Antibody variants against a PemK-like protein

The target is a PemK-like protein from Desulfitobacteriaceae.

Target sequence: MHWFSLGDVFYFDVGFDDIPEESKKRPAIIMIQEGEDLFILVSTTSVPPNDPPKYFDQFKIPIFNWRRSGFSKPSWGLGFKLIHVTRQELMGSVKKEDILGKIHITDFDILLSEIEHIHDN

Starting antibody Fv, numbered sequentially along each chain: VH: QVQLVQSGAEVKKPGSSVKVSCKASGYTFTNHFISWVRQAPGQGLEYLGIISPRYGVTNYNEKFKGRVTITADKSTSTAYMELSSLRSEDTAVYYCARIYTTKSGGYYSMDVWGQGTMVTVSS VL: DVVMTQSPLSLPVTLGQPASISCRSSQSLVDTNGNNWLYWFQQRPGQSPRRLIYKASNRASGVPDRFSGSGSGTDFTLKISRVEAEDVGVYYCMQDYTFPLTFGQGTKLEIK

Computed backbone of the complex, before any changes:
Amino acid sequence: MHWFSLGDVFYFDVGFDDIPEESKKRPAIIMIQEGEDLFILVSTTSVPPNDPPKYFDQFKIPIFNWRRSGFSKPSWGLGFKLIHVTRQELMGSVKKEDILGKIHITDFDILLSEIEHIHDN
Amino acid sequence: QVQLVQSGAEVKKPGSSVKVSCKASGYTFTNHFISWVRQAPGQGLEYLGIISPRYGVTNYNEKFKGRVTITADKSTSTAYMELSSLRSEDTAVYYCARIYTTKSGGYYSMDVWGQGTMVTVSS
Amino acid sequence: DVVMTQSPLSLPVTLGQPASISCRSSQSLVDTNGNNWLYWFQQRPGQSPRRLIYKASNRASGVPDRFSGSGSGTDFTLKISRVEAEDVGVYYCMQDYTFPLTFGQGTKLEIK
Repeated sequence: MHWFSLGDVFYFDVGFDDIPEESKKRPAIIMIQEGEDLFILVSTTSVPPNDPPKYFDQFKIPIFNWRRSGFSKPSWGLGFKLIHVTRQELMGSVKKEDILGKIHITDFDILLSEIEHIHDN
Repeated sequence: QVQLVQSGAEVKKPGSSVKVSCKASGYTFTNHFISWVRQAPGQGLEYLGIISPRYGVTNYNEKFKGRVTITADKSTSTAYMELSSLRSEDTAVYYCARIYTTKSGGYYSMDVWGQGTMVTVSS
Repeated sequence: DVVMTQSPLSLPVTLGQPASISCRSSQSLVDTNGNNWLYWFQQRPGQSPRRLIYKASNRASGVPDRFSGSGSGTDFTLKISRVEAEDVGVYYCMQDYTFPLTFGQGTKLEIK
């Protein structure tokens, strides 16, 4: 049994609006924890900003230490959409094999700062 | 014909700052990273930091944190590295180098380098 | 930080003979997919560095096939099967497994 905490990285089903009809789990990161049981996640993508850039590319935040954080590919945090979940929801849907690792502290700090910037405007 | 072209050599006094430019051409500047590396005379290579140019997200080598600032100007496809509080030990050739990423998950570190910019710090 | 250690630091070689350069990292550079995030660069006198090998064993575009890379985990080798006059310069290994990016000390290759 995994005890979820800040910076944990794991596969999570983020819903159909962010994923094609055949939706797949993608890595998500616990960015904010409120008390013991409330979390705010950021989903990730391995698709870099487009050429030419599309509107949502402005919210793709690079994860520089992706290799040591359990990502298999260069990855970006999707700072636009914050996902609110409970510990019970995570424990019910995230299996041991979905757990990838923990984000490196320098990337966590960058990502948190950029999320705050995006959502304070 | 991807190129990174840097600004010319600089001579600076201790305590001042230097700002080196790196102009990119032949690719979409905002879709890849620019890293900065320096080389003191007769010495090896040393990483300074990296920028994602679209929104200015940076990561710095802790050794230089507080003295190095890396920025990018999307309208001119130019990255900048500024080093403050210069000392004689900062005398070096400063390089920019691209880190190229692809939609298929490819990652190609330092695949193109600028020509280098000599910065000499002397009184 | 990951420490990268090269040997030898100076490598005199007779023209036409093979050369071998070792690089050791203070921690494993292997990701969960089995990729080794180790690079080799060549710096000819008076020039910028140029990438020779990416991910331990893949030649970059335009690099002659006399250059080859091998190794895994913490131990890596660059080989030149038959040294040519144009190969004179300094060779650096670099890890791009984690930031900060770090380089070996360099190996200066000279023709005897």

All structures and binding effects here are computed predictions, not measurements.

What happens on changing light-chain Tyr97 to Asn in CDR-L3?

Result: The variant underperforms in silico, so the starting design remains the parent sequence. Tyr97 lies against target Arg67 and Arg68, and its backbone hydrogen-bonds to Arg67. The variant cannot be placed reliably on the target, so its contacts offer no explanation.

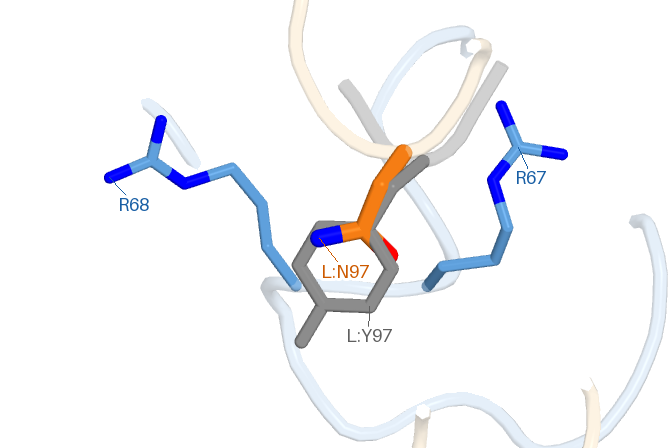
Light-chain Tyr97 to Asn, overlaid on the parent pose, with the old side chain gray, the new one orange and target Arg67 and Arg68 blue. The close-ups each come from a single predicted structure, whose polar contacts are dashed; the text follows the consensus of the predictions, so the two can differ.

What comes of changing light-chain Phe99 to Thr in CDR-L3?

Result: This mutation is expected to enhance affinity and joins the parent sequence. Phe99 rests against target Phe64 and Asn65, with a backbone hydrogen bond to Asn65. Thr gives up Phe64 but keeps the Asn65 contacts and adds a side-chain hydrogen bond, suggesting that a small hydroxyl suits this amide. Elsewhere, heavy-chain Asn59 gains a hydrogen bond to target Thr106, while heavy-chain Thr28 loses target Asp51.

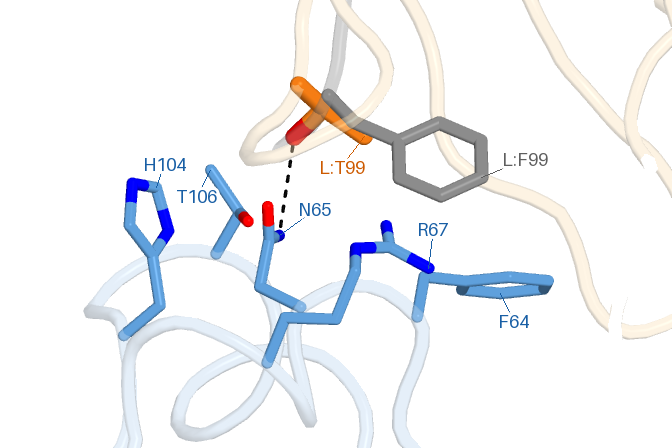
Light-chain Phe99 to Thr, with target Phe64, Asn65 and Thr106.

How does heavy-chain Tyr55 to Thr fare in CDR-H2?

Result: It comes out behind in the prediction and is set aside. Tyr55 sits against target Asp57 and Gln58. With Thr, the antibody adopts a different pose, in which this residue hydrogen-bonds to target Asp109 and touches Ser113. The ring may help position this parent sequence.

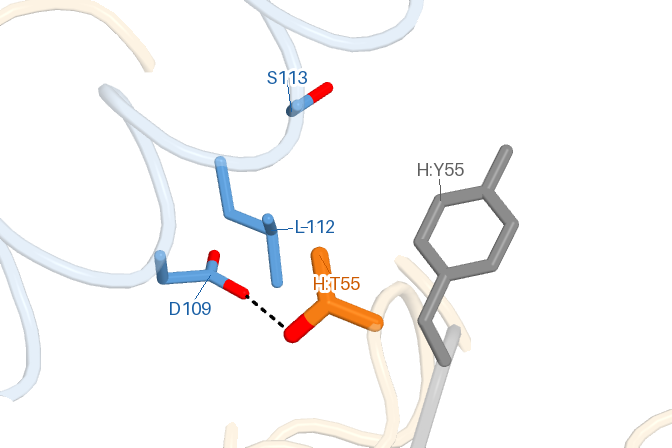
Heavy-chain Tyr55 to Thr, with the parent overlaid on the new pose beside target Asp109, Leu112 and Ser113.

What does heavy-chain Gly105 to Trp do in CDR-H3?

Result: The variant is a poorer predicted binder, and Gly stays. Gly105 only grazes target Pro74, and Trp finds no consistent partner. Heavy-chain Thr28 and Phe33 regain target Asp51 and Pro62, respectively, so the contacts do not explain the decline. Perhaps the loop needs glycine's flexibility.

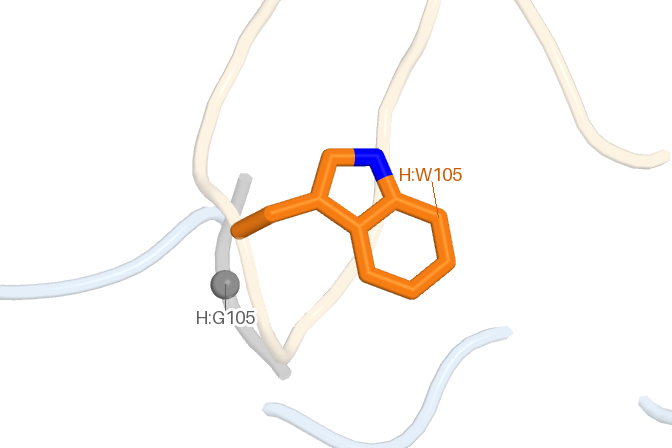
Heavy-chain Gly105 to Trp, with the parent overlaid on the new pose and no target residue near enough to draw.

What follows from heavy-chain Arg54 to Ala in CDR-H2?

Result: This variant far outperforms the parent sequence in silico and replaces it. Arg54 touches target Pro49 and hydrogen-bonds to the Asn50 backbone. Ala keeps only the Pro49 contact, while heavy-chain Thr28 returns to target Asp51. A methyl group may fit this proline-rich loop without the cost of confining a long, charged side chain.

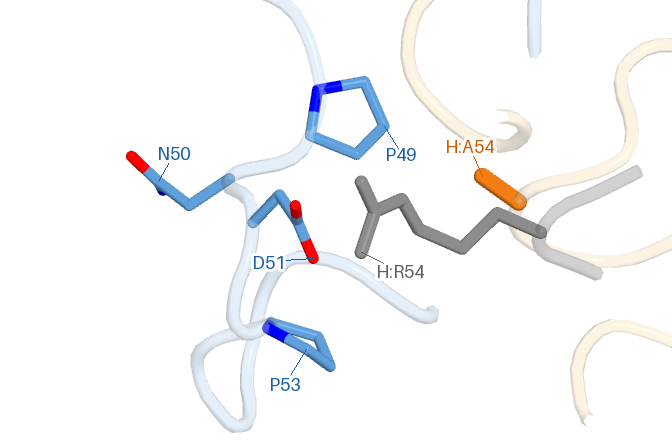
Heavy-chain Arg54 to Ala, with target Pro49, Asn50, Asp51 and Pro53.

How do heavy-chain Asn59 to Ala and light-chain Leu101 to Trp fare together?

Result: The pair is expected to reduce affinity, and neither is kept. In CDR-H2, Asn59 contacts target Phe64 and Ile110 and hydrogen-bonds to Thr106, whereas Ala retains only Phe64. In CDR-L3, Leu101 has no lasting target contact, and Trp merely brushes target Phe64, Asn65 and Arg67. Either the lost contacts or the added bulk could be responsible.

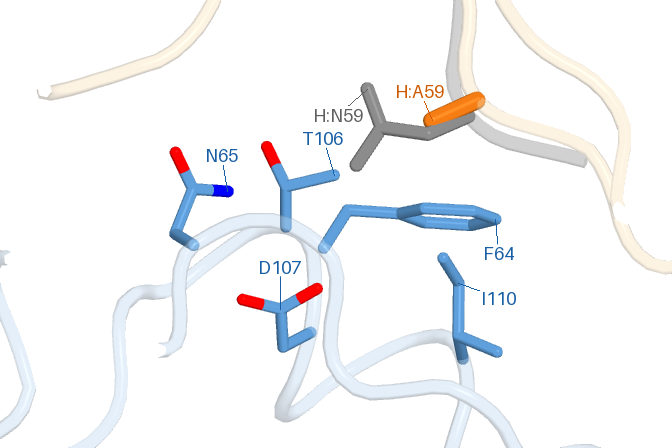
Heavy-chain Asn59 to Ala, with target Phe64, Thr106 and Ile110.

What does light-chain Tyr97 to Asn do in the current parent sequence?

Result: It comes out far behind in the prediction, and Tyr stays. Asn preserves the backbone hydrogen bond to target Arg67 but loses the ring's packing against Arg67 and Arg68. Neighbouring light-chain Thr98 also loses its hydrogen bond to Arg68. Aromatic rings pair well with arginine, which may matter in this background.

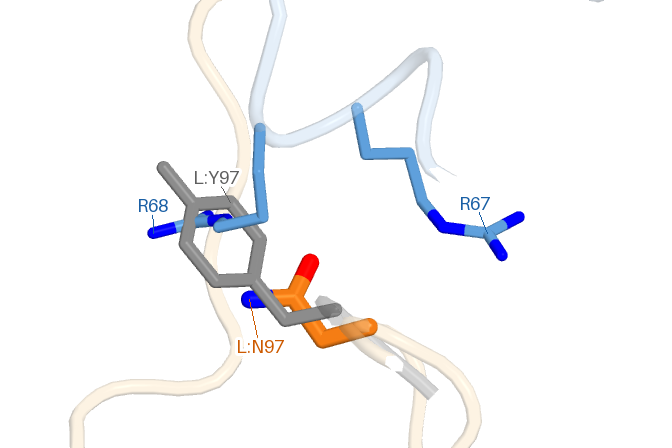
Light-chain Tyr97 to Asn, with target Arg67 and Arg68.

What is the effect of heavy-chain Ser52 to Val in CDR-H2?

Result: The variant is a much poorer predicted binder and is dropped. Ser52 lies against target Pro62, and Val reaches Phe64 as well. However, heavy-chain Phe33 loses Phe64, and heavy-chain Asn59 loses target Ile110. The branched side chain may crowd its neighbours out of place.

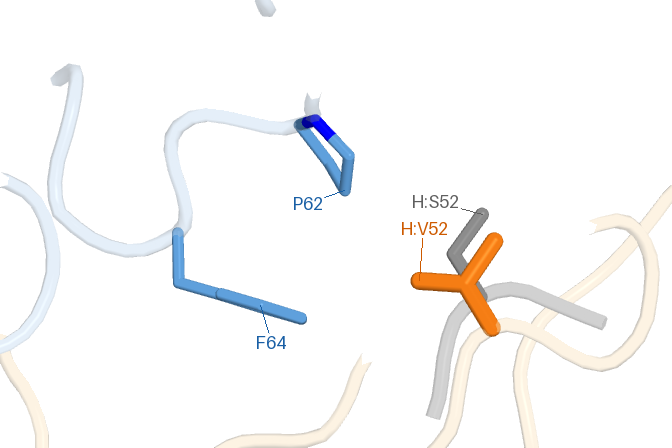
Heavy-chain Ser52 to Val, with target Pro62 and Phe64.

What happens when heavy-chain Tyr55 to Thr and light-chain Tyr97 to Asn are combined?

Result: The pair comes out ahead in the prediction, and both enter the parent sequence. Thr55 contacts target Gln58 and Lys60 in place of Asp57 and Gln58. Asn97 rests against target Arg67, without Tyr's backbone hydrogen bond or Arg68 contact. Heavy-chain Thr28 gains a hydrogen bond to target Asp51 and contact with Pro53, and heavy-chain Phe33 regains target Pro62.

Each mutation alone underperforms in silico, although Thr55 is tested alone only beside heavy-chain Arg54. The gain could therefore depend on the pairing or on the neighbouring Ala54, and neither mutation can take sole credit.

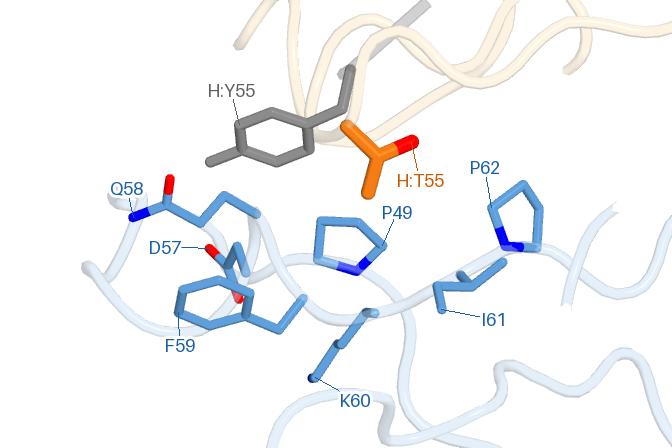
Heavy-chain Tyr55 to Thr, with target Asp57, Gln58 and Lys60.

How does light-chain Asn33 to Leu fare in CDR-L1?

Result: Predicted binding is about the same, and the parent sequence stands. Asn33 hydrogen-bonds to the backbone of target Ser72, while Leu leans against that residue. The polar and nonpolar contacts appear to be of similar value.

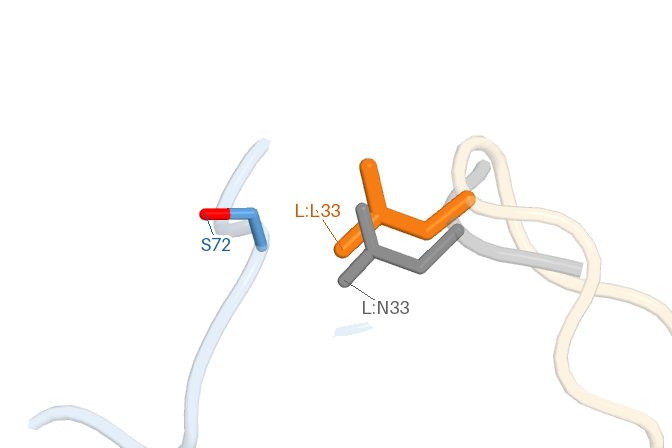
Light-chain Asn33 to Leu, with target Ser72.

What comes of pairing heavy-chain Ala54 to Lys with light-chain Thr98 to Phe?

Result: Together they are expected to reduce affinity sharply, and neither is kept. Ala54 touches target Pro49, and Thr98 in CDR-L3 hydrogen-bonds to target Asn65. The variant has no dependable pose, leaving its contacts unknown. Lys restores a long cation and Phe replaces a hydroxyl with a bulky ring, so either might contribute.

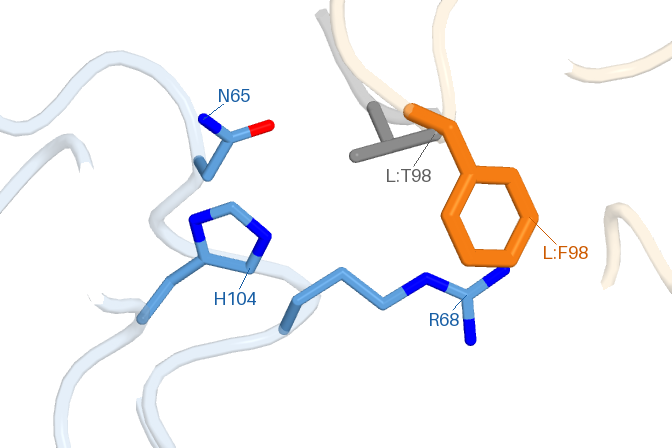
Light-chain Thr98 to Phe, overlaid on the parent pose beside target Asn65, Arg68 and His104.

What follows from heavy-chain Asn31 to Asp together with light-chain Trp37 to Pro?

Result: The variant underperforms by a wide margin in silico and is discarded. In CDR-L1, Trp37 lies against target Trp66 and Arg67, whereas Pro makes no stable contact. The pose changes, and heavy-chain residue 31 in CDR-H1 goes from skimming target Pro48 through Asp51 to skimming Phe80 and Lys81. Losing the indole is a plausible cause, but the mutations are not tested separately.

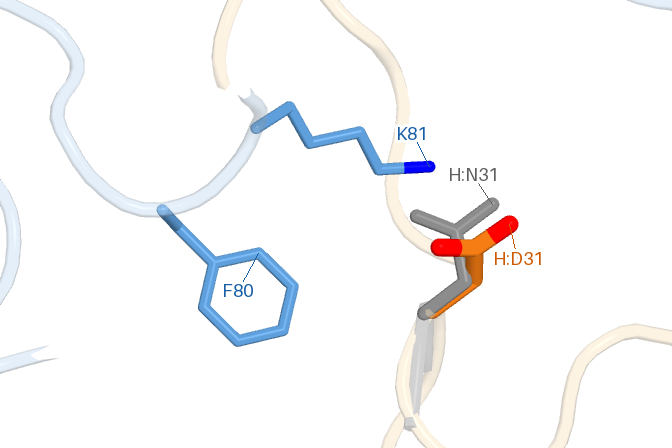
Heavy-chain Asn31 to Asp, with the parent overlaid on the new pose beside target Phe80 and Lys81.

What does light-chain Thr98 to Ser do?

Result: It finishes about level in the prediction, and Thr stays. Ser trades the hydrogen bond to target Asn65 for contact with Arg68, and light-chain Gln27 gains a hydrogen bond to that arginine. These changes may offset each other.

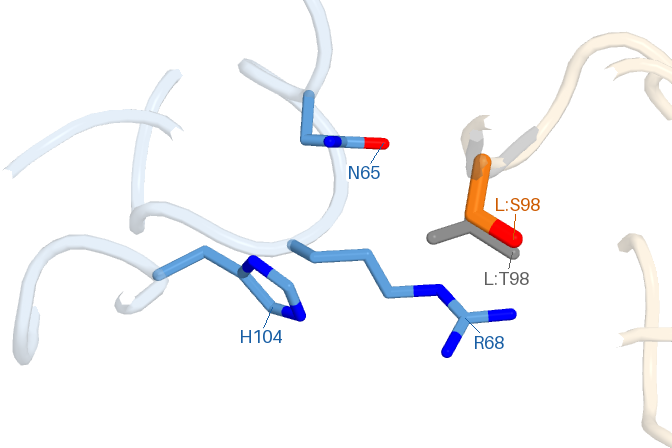
Light-chain Thr98 to Ser, with target Asn65, Arg68 and His104.

What is the effect of light-chain Asn97 to Glu?

Result: Expected affinity is essentially unchanged, so Asn stays. Asn97 touches only target Arg67. Glu adds a backbone hydrogen bond there, plus packing and a salt bridge with Arg68, while light-chain Ser28 loses its backbone hydrogen bond to Arg68. The cost of stripping water from the charges may cancel their attraction.

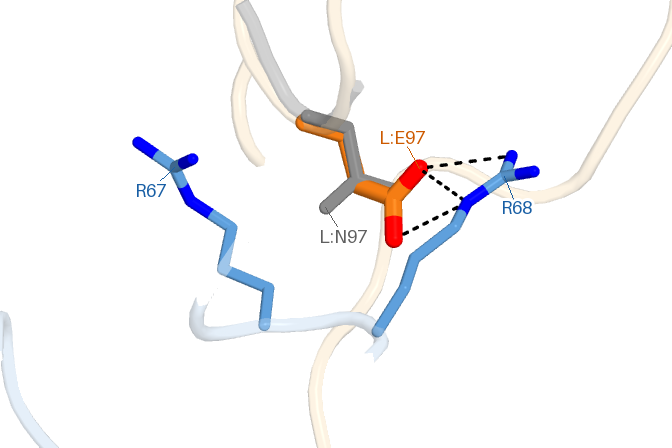
Light-chain Asn97 to Glu, with target Arg67 and Arg68.

The best design overall carries heavy-chain Arg54 to Ala and Tyr55 to Thr, with light-chain Tyr97 to Asn and Phe99 to Thr. It is a far better predicted binder than the start, and its interface is modelled with confidence.

Final sequence: VH: QVQLVQSGAEVKKPGSSVKVSCKASGYTFTNHFISWVRQAPGQGLEYLGIISPATGVTNYNEKFKGRVTITADKSTSTAYMELSSLRSEDTAVYYCARIYTTKSGGYYSMDVWGQGTMVTVSS VL: DVVMTQSPLSLPVTLGQPASISCRSSQSLVDTNGNNWLYWFQQRPGQSPRRLIYKASNRASGVPDRFSGSGSGTDFTLKISRVEAEDVGVYYCMQDNTTPLTFGQGTKLEIK

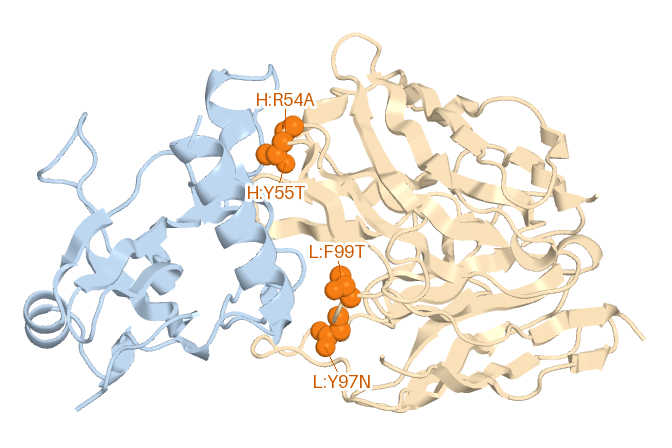
The final complex, with the target pale blue, the antibody pale orange and side chains that differ from the start as orange spheres.

The predictions favor a binder that covers target Pro62 through Arg68. Heavy-chain Phe33, Ile50 and Val57 give target Phe64 nonpolar partners, while heavy-chain Tyr107 and light-chain Trp37 set aromatic rings against target Trp66 and Arg67. Light-chain Asp96 supplies a salt bridge to Arg67, and light-chain Thr98 and Thr99 hydrogen-bond to target Asn65.

Small side chains are favored in heavy-chain CDR-H2: Ser52 against target Pro62, Ala54 against target Pro49, and Thr55 when accompanied by Ala54 and light-chain Asn97. In that background, the light chain tolerates Leu33, Glu97 or Ser98 without predicted gain.

The predictions argue against Val52, Arg54 and Trp105 in the heavy chain and, less certainly, against removing heavy-chain Asn59 or light-chain Trp37. Heavy-chain position 55 and light-chain position 97 are best judged together, because their predicted effects depend on the surrounding sequence.